Student: The target is a PF10083 family protein from Fusobacterium: MYPDKEEKIFILKSAICKKGHLQESILKSNEKCLNKFCQDCGSEIIDACPNCNSIIQGGTLKVKKEIDLYNTDFFNQRYYEKEYRIPTSYIPKYCHNCGKPYPWTEEFLNVYKETLSIALENKTELQNKIYSATEELVKNNFDLKSPVANFFKLLLNKTGDLAKDVVVNTLSSVASEQFLQFLVK

The starting minibinder is: NPGGRRITRRELRRMLAAYLRRYRRRGVPDFKIRAAAAILQAERNRENLSYDEMSALADEIFRRIAAVQ

Here is the predicted structure of the unmutated complex.
Amino acid sequence: MYPDKEEKIFILKSAICKKGHLQESILKSNEKCLNKFCQDCGSEIIDACPNCNSIIQGGTLKVKKEIDLYNTDFFNQRYYEKEYRIPTSYIPKYCHNCGKPYPWTEEFLNVYKETLSIALENKTELQNKIYSATEELVKNNFDLKSPVANFFKLLLNKTGDLAKDVVVNTLSSVASEQFLQFLVK
Amino acid sequence: NPGGRRITRRELRRMLAAYLRRYRRRGVPDFKIRAAAAILQAERNRENLSYDEMSALADEIFRRIAAVQ
């Protein structure tokens, strides 16, 4: 006889370097990533928001009661708790607790802003509109159905082909292929 | 053309490959390198820049983008 489908679900934390390279996604709150620095880029590894110290949300911990088949008989059912750690490859862009961008998101936005200032020199109002629309798109994960997605496409059509190409190439590191195709159609 | 002949697309591609190797070795993230390269490709399309003018521009653009925190 199997136990009821009693299952407890907890959020694990991720360890991610400041450049956005995922190290681990299945850490319990009291656990630490073994390495202090990213082996790919040398950047410091963090597991909490630098602003509010809340954990960086990672994978899922499931705790189930399972029947002990070796110590169970018809009259004496034995159970043990089994943990399942389910990883994720998702890298959060903003802290869920305070809303501040994580360091990798902040660096991208700062580079994007500098790129706009170079590509759209002397068009400050257009730069600001494009930047603000991009911030909203990063927050909504480039939702094609959002009003800001259509607005952003219209803004790019005002930039001329050369600046549009610079913007599209810069976004290629964070936007989906579907969103990039939406911009160029 | 007082600045010399226009840099060819092959010459620019070769120049950008050298900057890519240099900045990757320094640990600069790829998205910064791609942003800088896109700007330089756009400038070649917009202006009749010589090799030396493009090289000076590339040095400035890569330095600026790589330094952004």

Tutor: All structures and binding effects here, however plausible, are computed rather than measured.

Student: Binder Pro29, Ala38 and Arg46 touch target Lys19, Asn169 and Leu162, respectively. Do Pro29Ser, Ala38His and Arg46Tyr leave binding unchanged?

Tutor: No, predicted binding goes up, and all three are kept. Ser29 hydrogen-bonds to target Glu107, His38 to target Asn169, and Tyr46 lies across target Asp161, Leu162 and Asp165. Together these probably outweigh binder Lys32's lost salt bridge to Glu107.

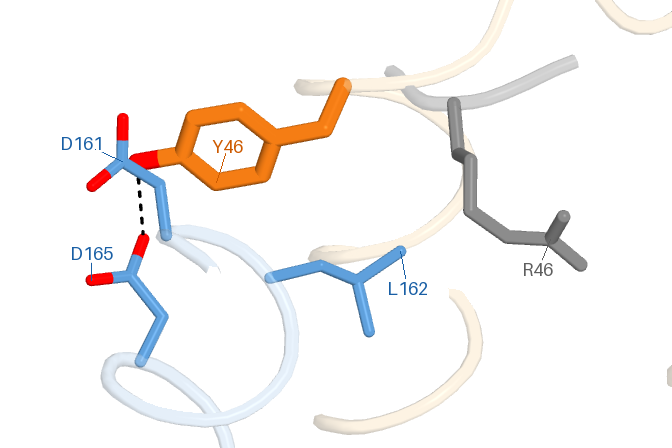
Arg46Tyr, with the old side chain gray, the new one orange, and target Asp161, Leu162 and Asp165 blue. The close-ups each come from a single predicted structure, whose polar contacts are dashed; some don't hold up in repeat predictions, and the text doesn't count them.

Student: Binder Phe31 rests on target Phe108, Val111 and Ser173, Ala35 grazes Val111 and Thr115, and Val68 meets Asn110, Val111 and Glu114. What follows from Phe31Ser, Ala35Leu and Val68Trp?

Tutor: Greatly reduced predicted binding, with no reliable placement of the binder. Serine may leave a hydrophobic patch uncovered, or tryptophan may crowd its site.

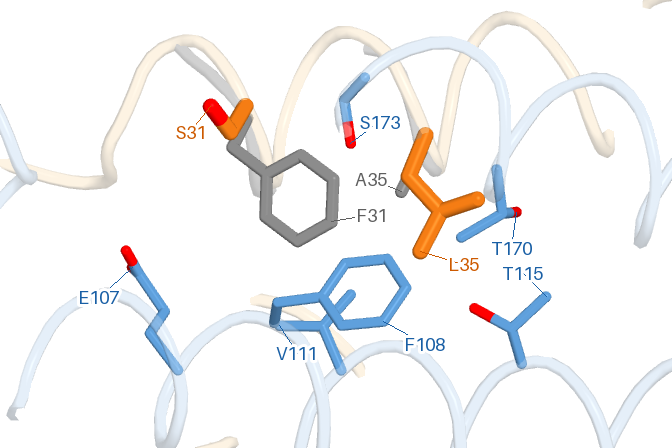
Phe31Ser and Ala35Leu, overlaid on the earlier pose, near target Phe108, Val111 and Thr115.

Student: Binder Lys32 touches target Val111, Ile65 touches Val111, Glu114 and Ile118, and Gln69 brushes Asn110. After Lys32Arg, Ile65Glu and Gln69Leu, is binding more or less avid?

Tutor: Far less avid, the predictions suggest, and the pose is uncertain. One suspect is Glu65, which would put negative charge beside target Glu114 and hydrophobic side chains.

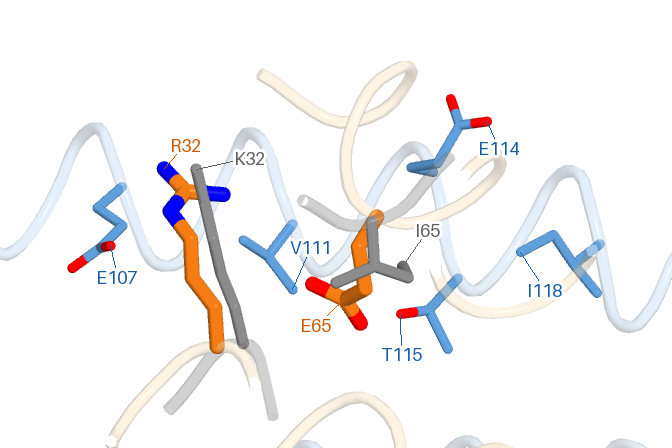
Lys32Arg and Ile65Glu, overlaid on the earlier pose, near target Val111, Glu114 and Ile118.

Student: Binder Ser29 and His38 hydrogen-bond to target Glu107 and Asn169, while Met54 makes no lasting contact. How would you characterise Ser29Pro, His38Ala and Met54Ala?

Tutor: Very unfavourable: modelled binding suffers badly. Both hydrogen bonds vanish, which probably contributes, though shortening Met54 may matter too.

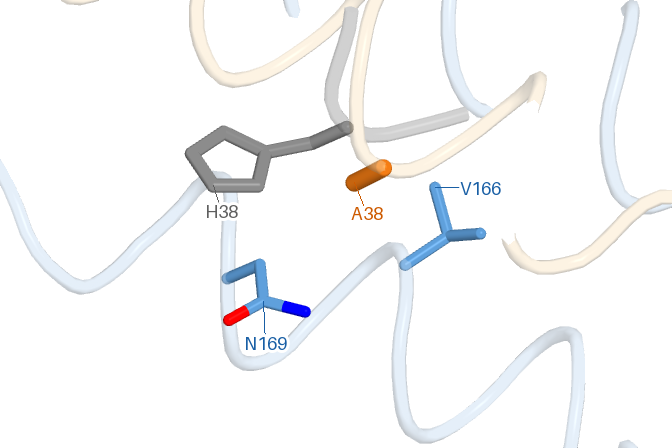
His38Ala beside target Val166 and Asn169.

Student: Does Met54Leu alone, at that noncontacting binder position, leave binding unchanged?

Tutor: No, predicted binding falls sharply. Leu54 also stays off the target, yet binder Tyr46 loses its hold on target Asp161, Leu162 and Asp165. Methionine may support the arrangement of the binder's helices.

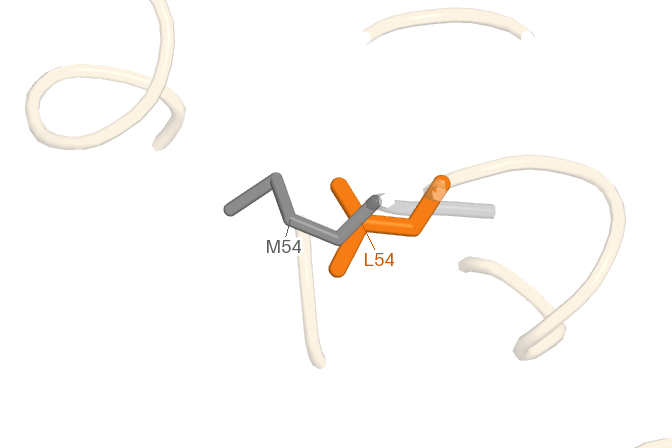
Met54Leu, with no target residue close enough to draw.

Student: Binder Phe31 and Val68 both meet target Val111, and Glu43 skims Leu162. What is the consequence of Phe31Asn, Glu43Tyr and Val68Ser?

Tutor: Much weaker expected binding, without a dependable pose. Small polar replacements at 31 and 68 plausibly sacrifice hydrophobic packing.

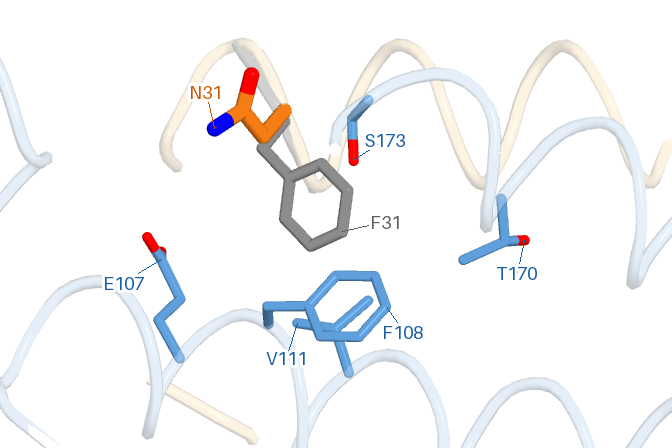
Phe31Asn, overlaid on the earlier pose, near target Phe108, Val111 and Ser173.

Student: Binder Glu60, on the third helix, has no regular target partner. Is binding tighter or looser after Glu60Arg?

Tutor: Tighter, by prediction, so Arg60 joins the best design so far. No new contact explains this, though positive charge may suit the acidic target site.

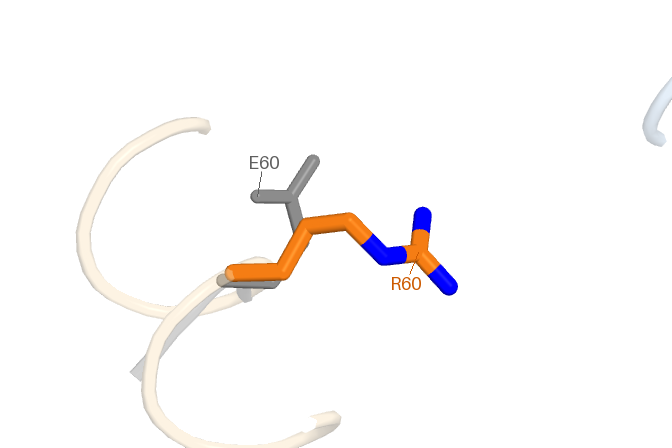
Glu60Arg, with no target residue close enough to draw.

Student: Binder Arg64 forms a salt bridge with target Glu114, hydrogen-bonds to Ser117 and leans on Ile118. What effect does Arg64Gln have?

Tutor: A strongly unfavourable one on computed binding. Gln64 still touches target Ile118 and hydrogen-bonds to Glu114, but this shorter, neutral side chain loses the salt bridge and the Ser117 bond, a likely cause.

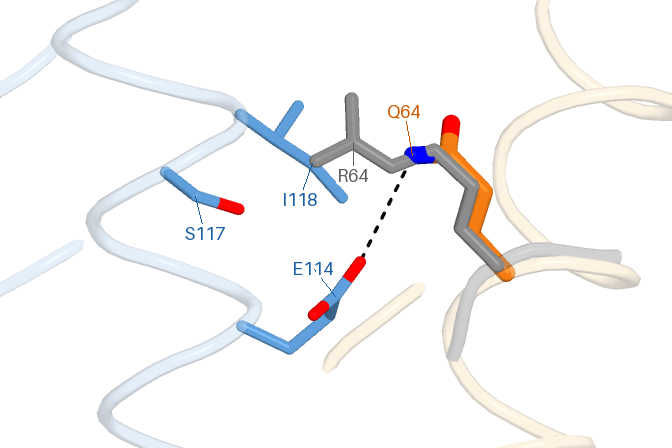
Arg64Gln beside target Glu114, Ser117 and Ile118.

Student: Binder Tyr46 covers target Asp161, Leu162 and Asp165, now hydrogen-bonding to the last. Does Tyr46Arg leave binding as it is?

Tutor: No, predicted binding goes down. Arg46 touches only target Leu162 and pairs with neither aspartate, so lost coverage probably explains the decline.

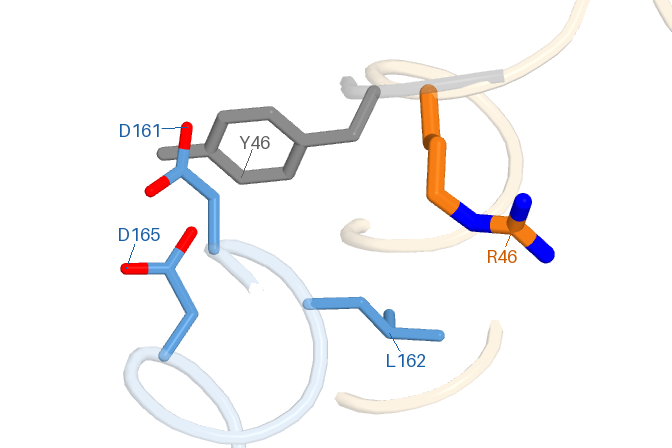
Tyr46Arg beside target Asp161, Leu162 and Asp165.

Student: Binder Ala35 hardly reaches target Val111 and Thr115, Leu40 has no stable contact, and Glu43 touches Leu162. Can you summarise Ala35Ile, Leu40Ala and Glu43Tyr?

Tutor: Enhanced predicted binding, and all three carry forward. Ile35 sits against target Val111 and Thr170, while Tyr43 touches target Leu162 and hydrogen-bonds to Ile118's backbone. Binder His38 now bonds to target Asp165. The larger side chains may fill gaps, though no single change can take the credit.

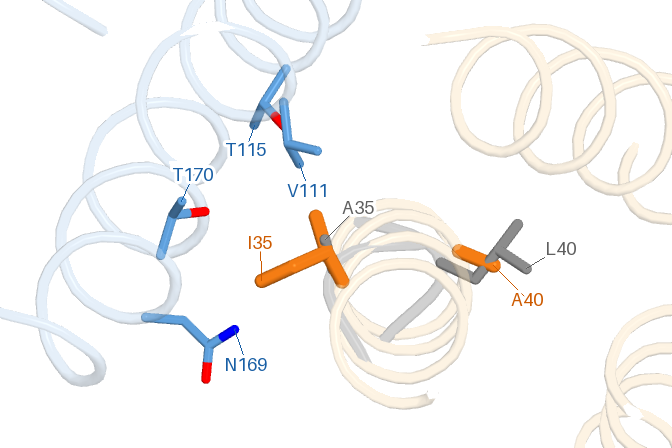
Ala35Ile and Leu40Ala, with target Val111, Thr115, Asn169 and Thr170.

Student: Binder Ser29, His38 and Tyr43 hydrogen-bond to target Glu107, Asp165 and the Ile118 backbone, respectively. After Ser29Leu, His38Phe and Tyr43Glu, is binding more or less avid?

Tutor: Much less avid in the predictions, which settle on no clear pose. Leucine and phenylalanine side chains cannot hydrogen-bond, which may be part of the reason.

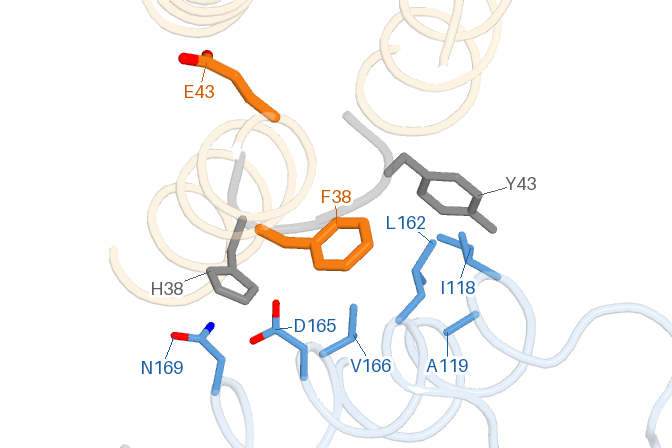
His38Phe and Tyr43Glu, overlaid on the earlier pose, near target Ile118, Leu162, Asp165 and Asn169.

Student: Binder Tyr43 and Tyr46 share target Leu162, while Met15 lacks a steady partner. How do Met15Leu, Tyr43Met and Tyr46Arg fare?

Tutor: Neutrally: modelled binding is about the same, and none is kept. Met43 retains target Leu162 but loses the backbone bond. This time Arg46 spans target Asp161, Leu162 and Asp165 and forms a salt bridge with Asp165, perhaps explaining why arginine is tolerated here.

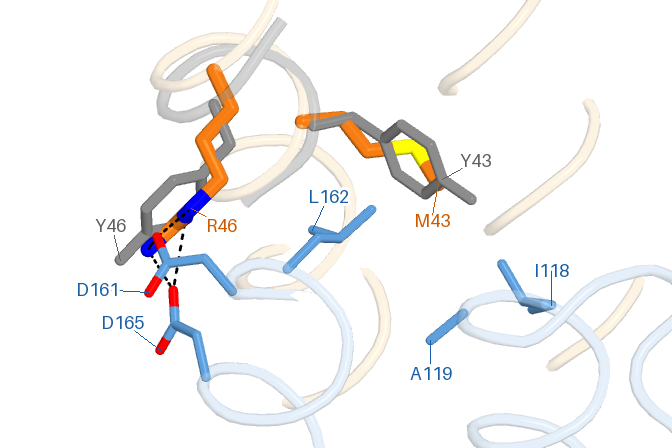
Tyr46Arg and Tyr43Met beside target Ile118, Asp161, Leu162 and Asp165.

Student: Binder Arg34 grazes target Asn169, Ser172 and Ser173, Ile39 contacts Thr115, Ile118 and Val166, and Arg64 pairs with Glu114. Do Arg34Lys, Ile39Met and Arg64Leu leave binding unchanged?

Tutor: Yes, roughly, as predicted, so the best design so far stands. Lys34 makes no lasting contact, and Met39 keeps isoleucine's partners. Leu64 rests on target Glu114 and Ile118 without polar bonds. Its hydrophobic packing, plus a new salt bridge from binder Arg60 to target Glu121, may compensate.

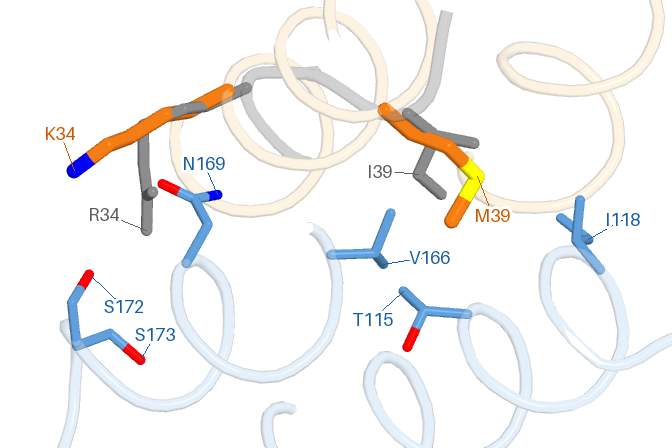
Ile39Met and Arg34Lys, with target Thr115, Ile118, Val166 and Asn169.

Student: Binder His38 bonds to target Asp165, Arg64 to Glu114 and Ser117, and Val68 nestles against Asn110, Val111 and Glu114. What follows from His38Thr, Arg64Met and Val68Ile?

Tutor: Sharply reduced predicted binding, with no trustworthy pose. Losing polar bonds on two helices could be responsible, as could extra bulk at 68.

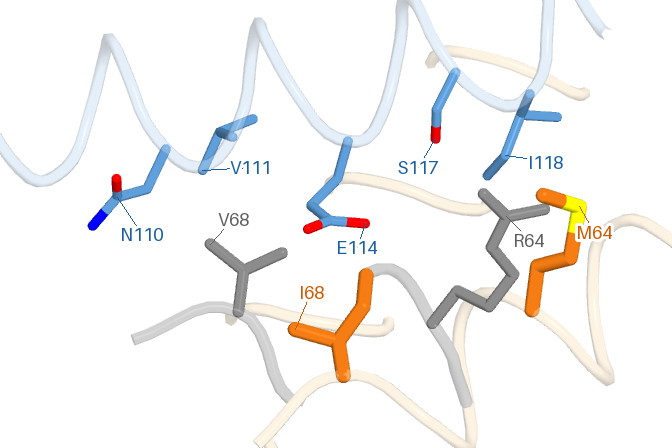
Arg64Met and Val68Ile, overlaid on the earlier pose, near target Asn110, Val111, Glu114 and Ser117.

Student: Binder Glu47, in a loop, touches target Leu162. Is binding stronger or weaker after Glu47Phe?

Tutor: Apparently neither; computed binding looks unchanged, and Glu47 stays. Phe47 also touches only target Leu162, so the ring seems to add little.

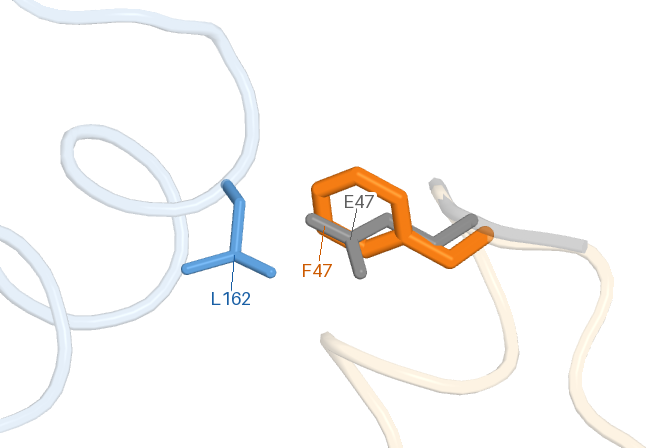
Glu47Phe beside target Leu162.

Student: Binder Lys32 touches target Val111, His38 engages Asp165 and Asn169, and Arg64 bonds to Glu114 and Ser117. How would you characterise Lys32Phe, His38Ala and Arg64Gln?

Tutor: Very unfavourable: expected binding drops steeply. Phe32 meets target Glu107 and Val111, Ala38 scarcely reaches Asn169, and Gln64 trades the Glu114 salt bridge for a hydrogen bond. Binder Ser29 also loses its bond to Glu107. These polar losses probably matter, and Arg64Gln is already costly alone.

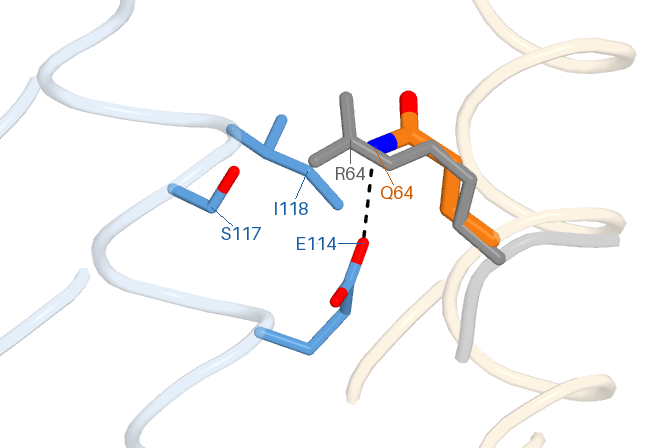
Arg64Gln beside target Glu114, Ser117 and Ile118.

Student: Which design is best overall?

Tutor: The variant carrying Pro29Ser, Ala35Ile, Ala38His, Leu40Ala, Glu43Tyr, Arg46Tyr and Glu60Arg, predicted to bind far better than the start: NPGGRRITRRELRRMLAAYLRRYRRRGVSDFKIRIAAHIAQAYRNYENLSYDEMSALADRIFRRIAAVQ

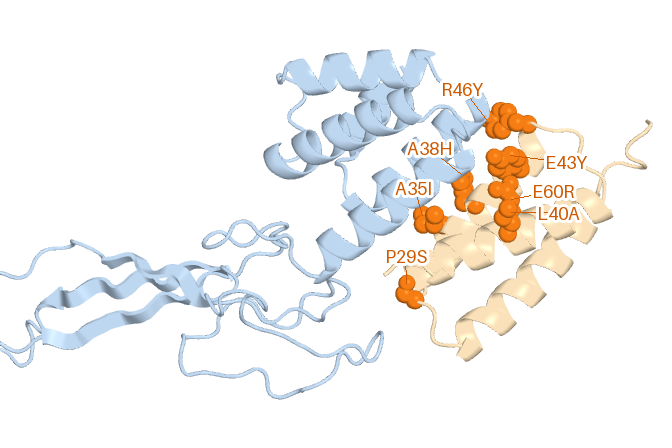
The final complex, with the target pale blue, the binder pale orange, and side chains that differ from the start as orange spheres.

Student: What does this target want from a binder?

Tutor: The predictions favour hydrophobic binder residues, Phe31, Ile35, Ile39, Ile65 and Val68, over the target's helical surface around Phe108, Val111, Ile118 and Val166, with binder Tyr43 and Tyr46 covering target Leu162. Around that, they favour hydrogen-bond donors facing the target's acids: Ser29 for Glu107, His38 for Asp165 and positively charged Arg64 for Glu114. Binder Met54 and Arg60 are preferred even without steady contact.

They argue against glutamine at binder position 64, leucine at 54 and, less strongly, arginine at 46, although Arg46 and Leu64 are each tolerated alongside other changes. Polar residues at 31, 65 or 68, and replacing His38, also look risky, but that evidence comes only from combined changes.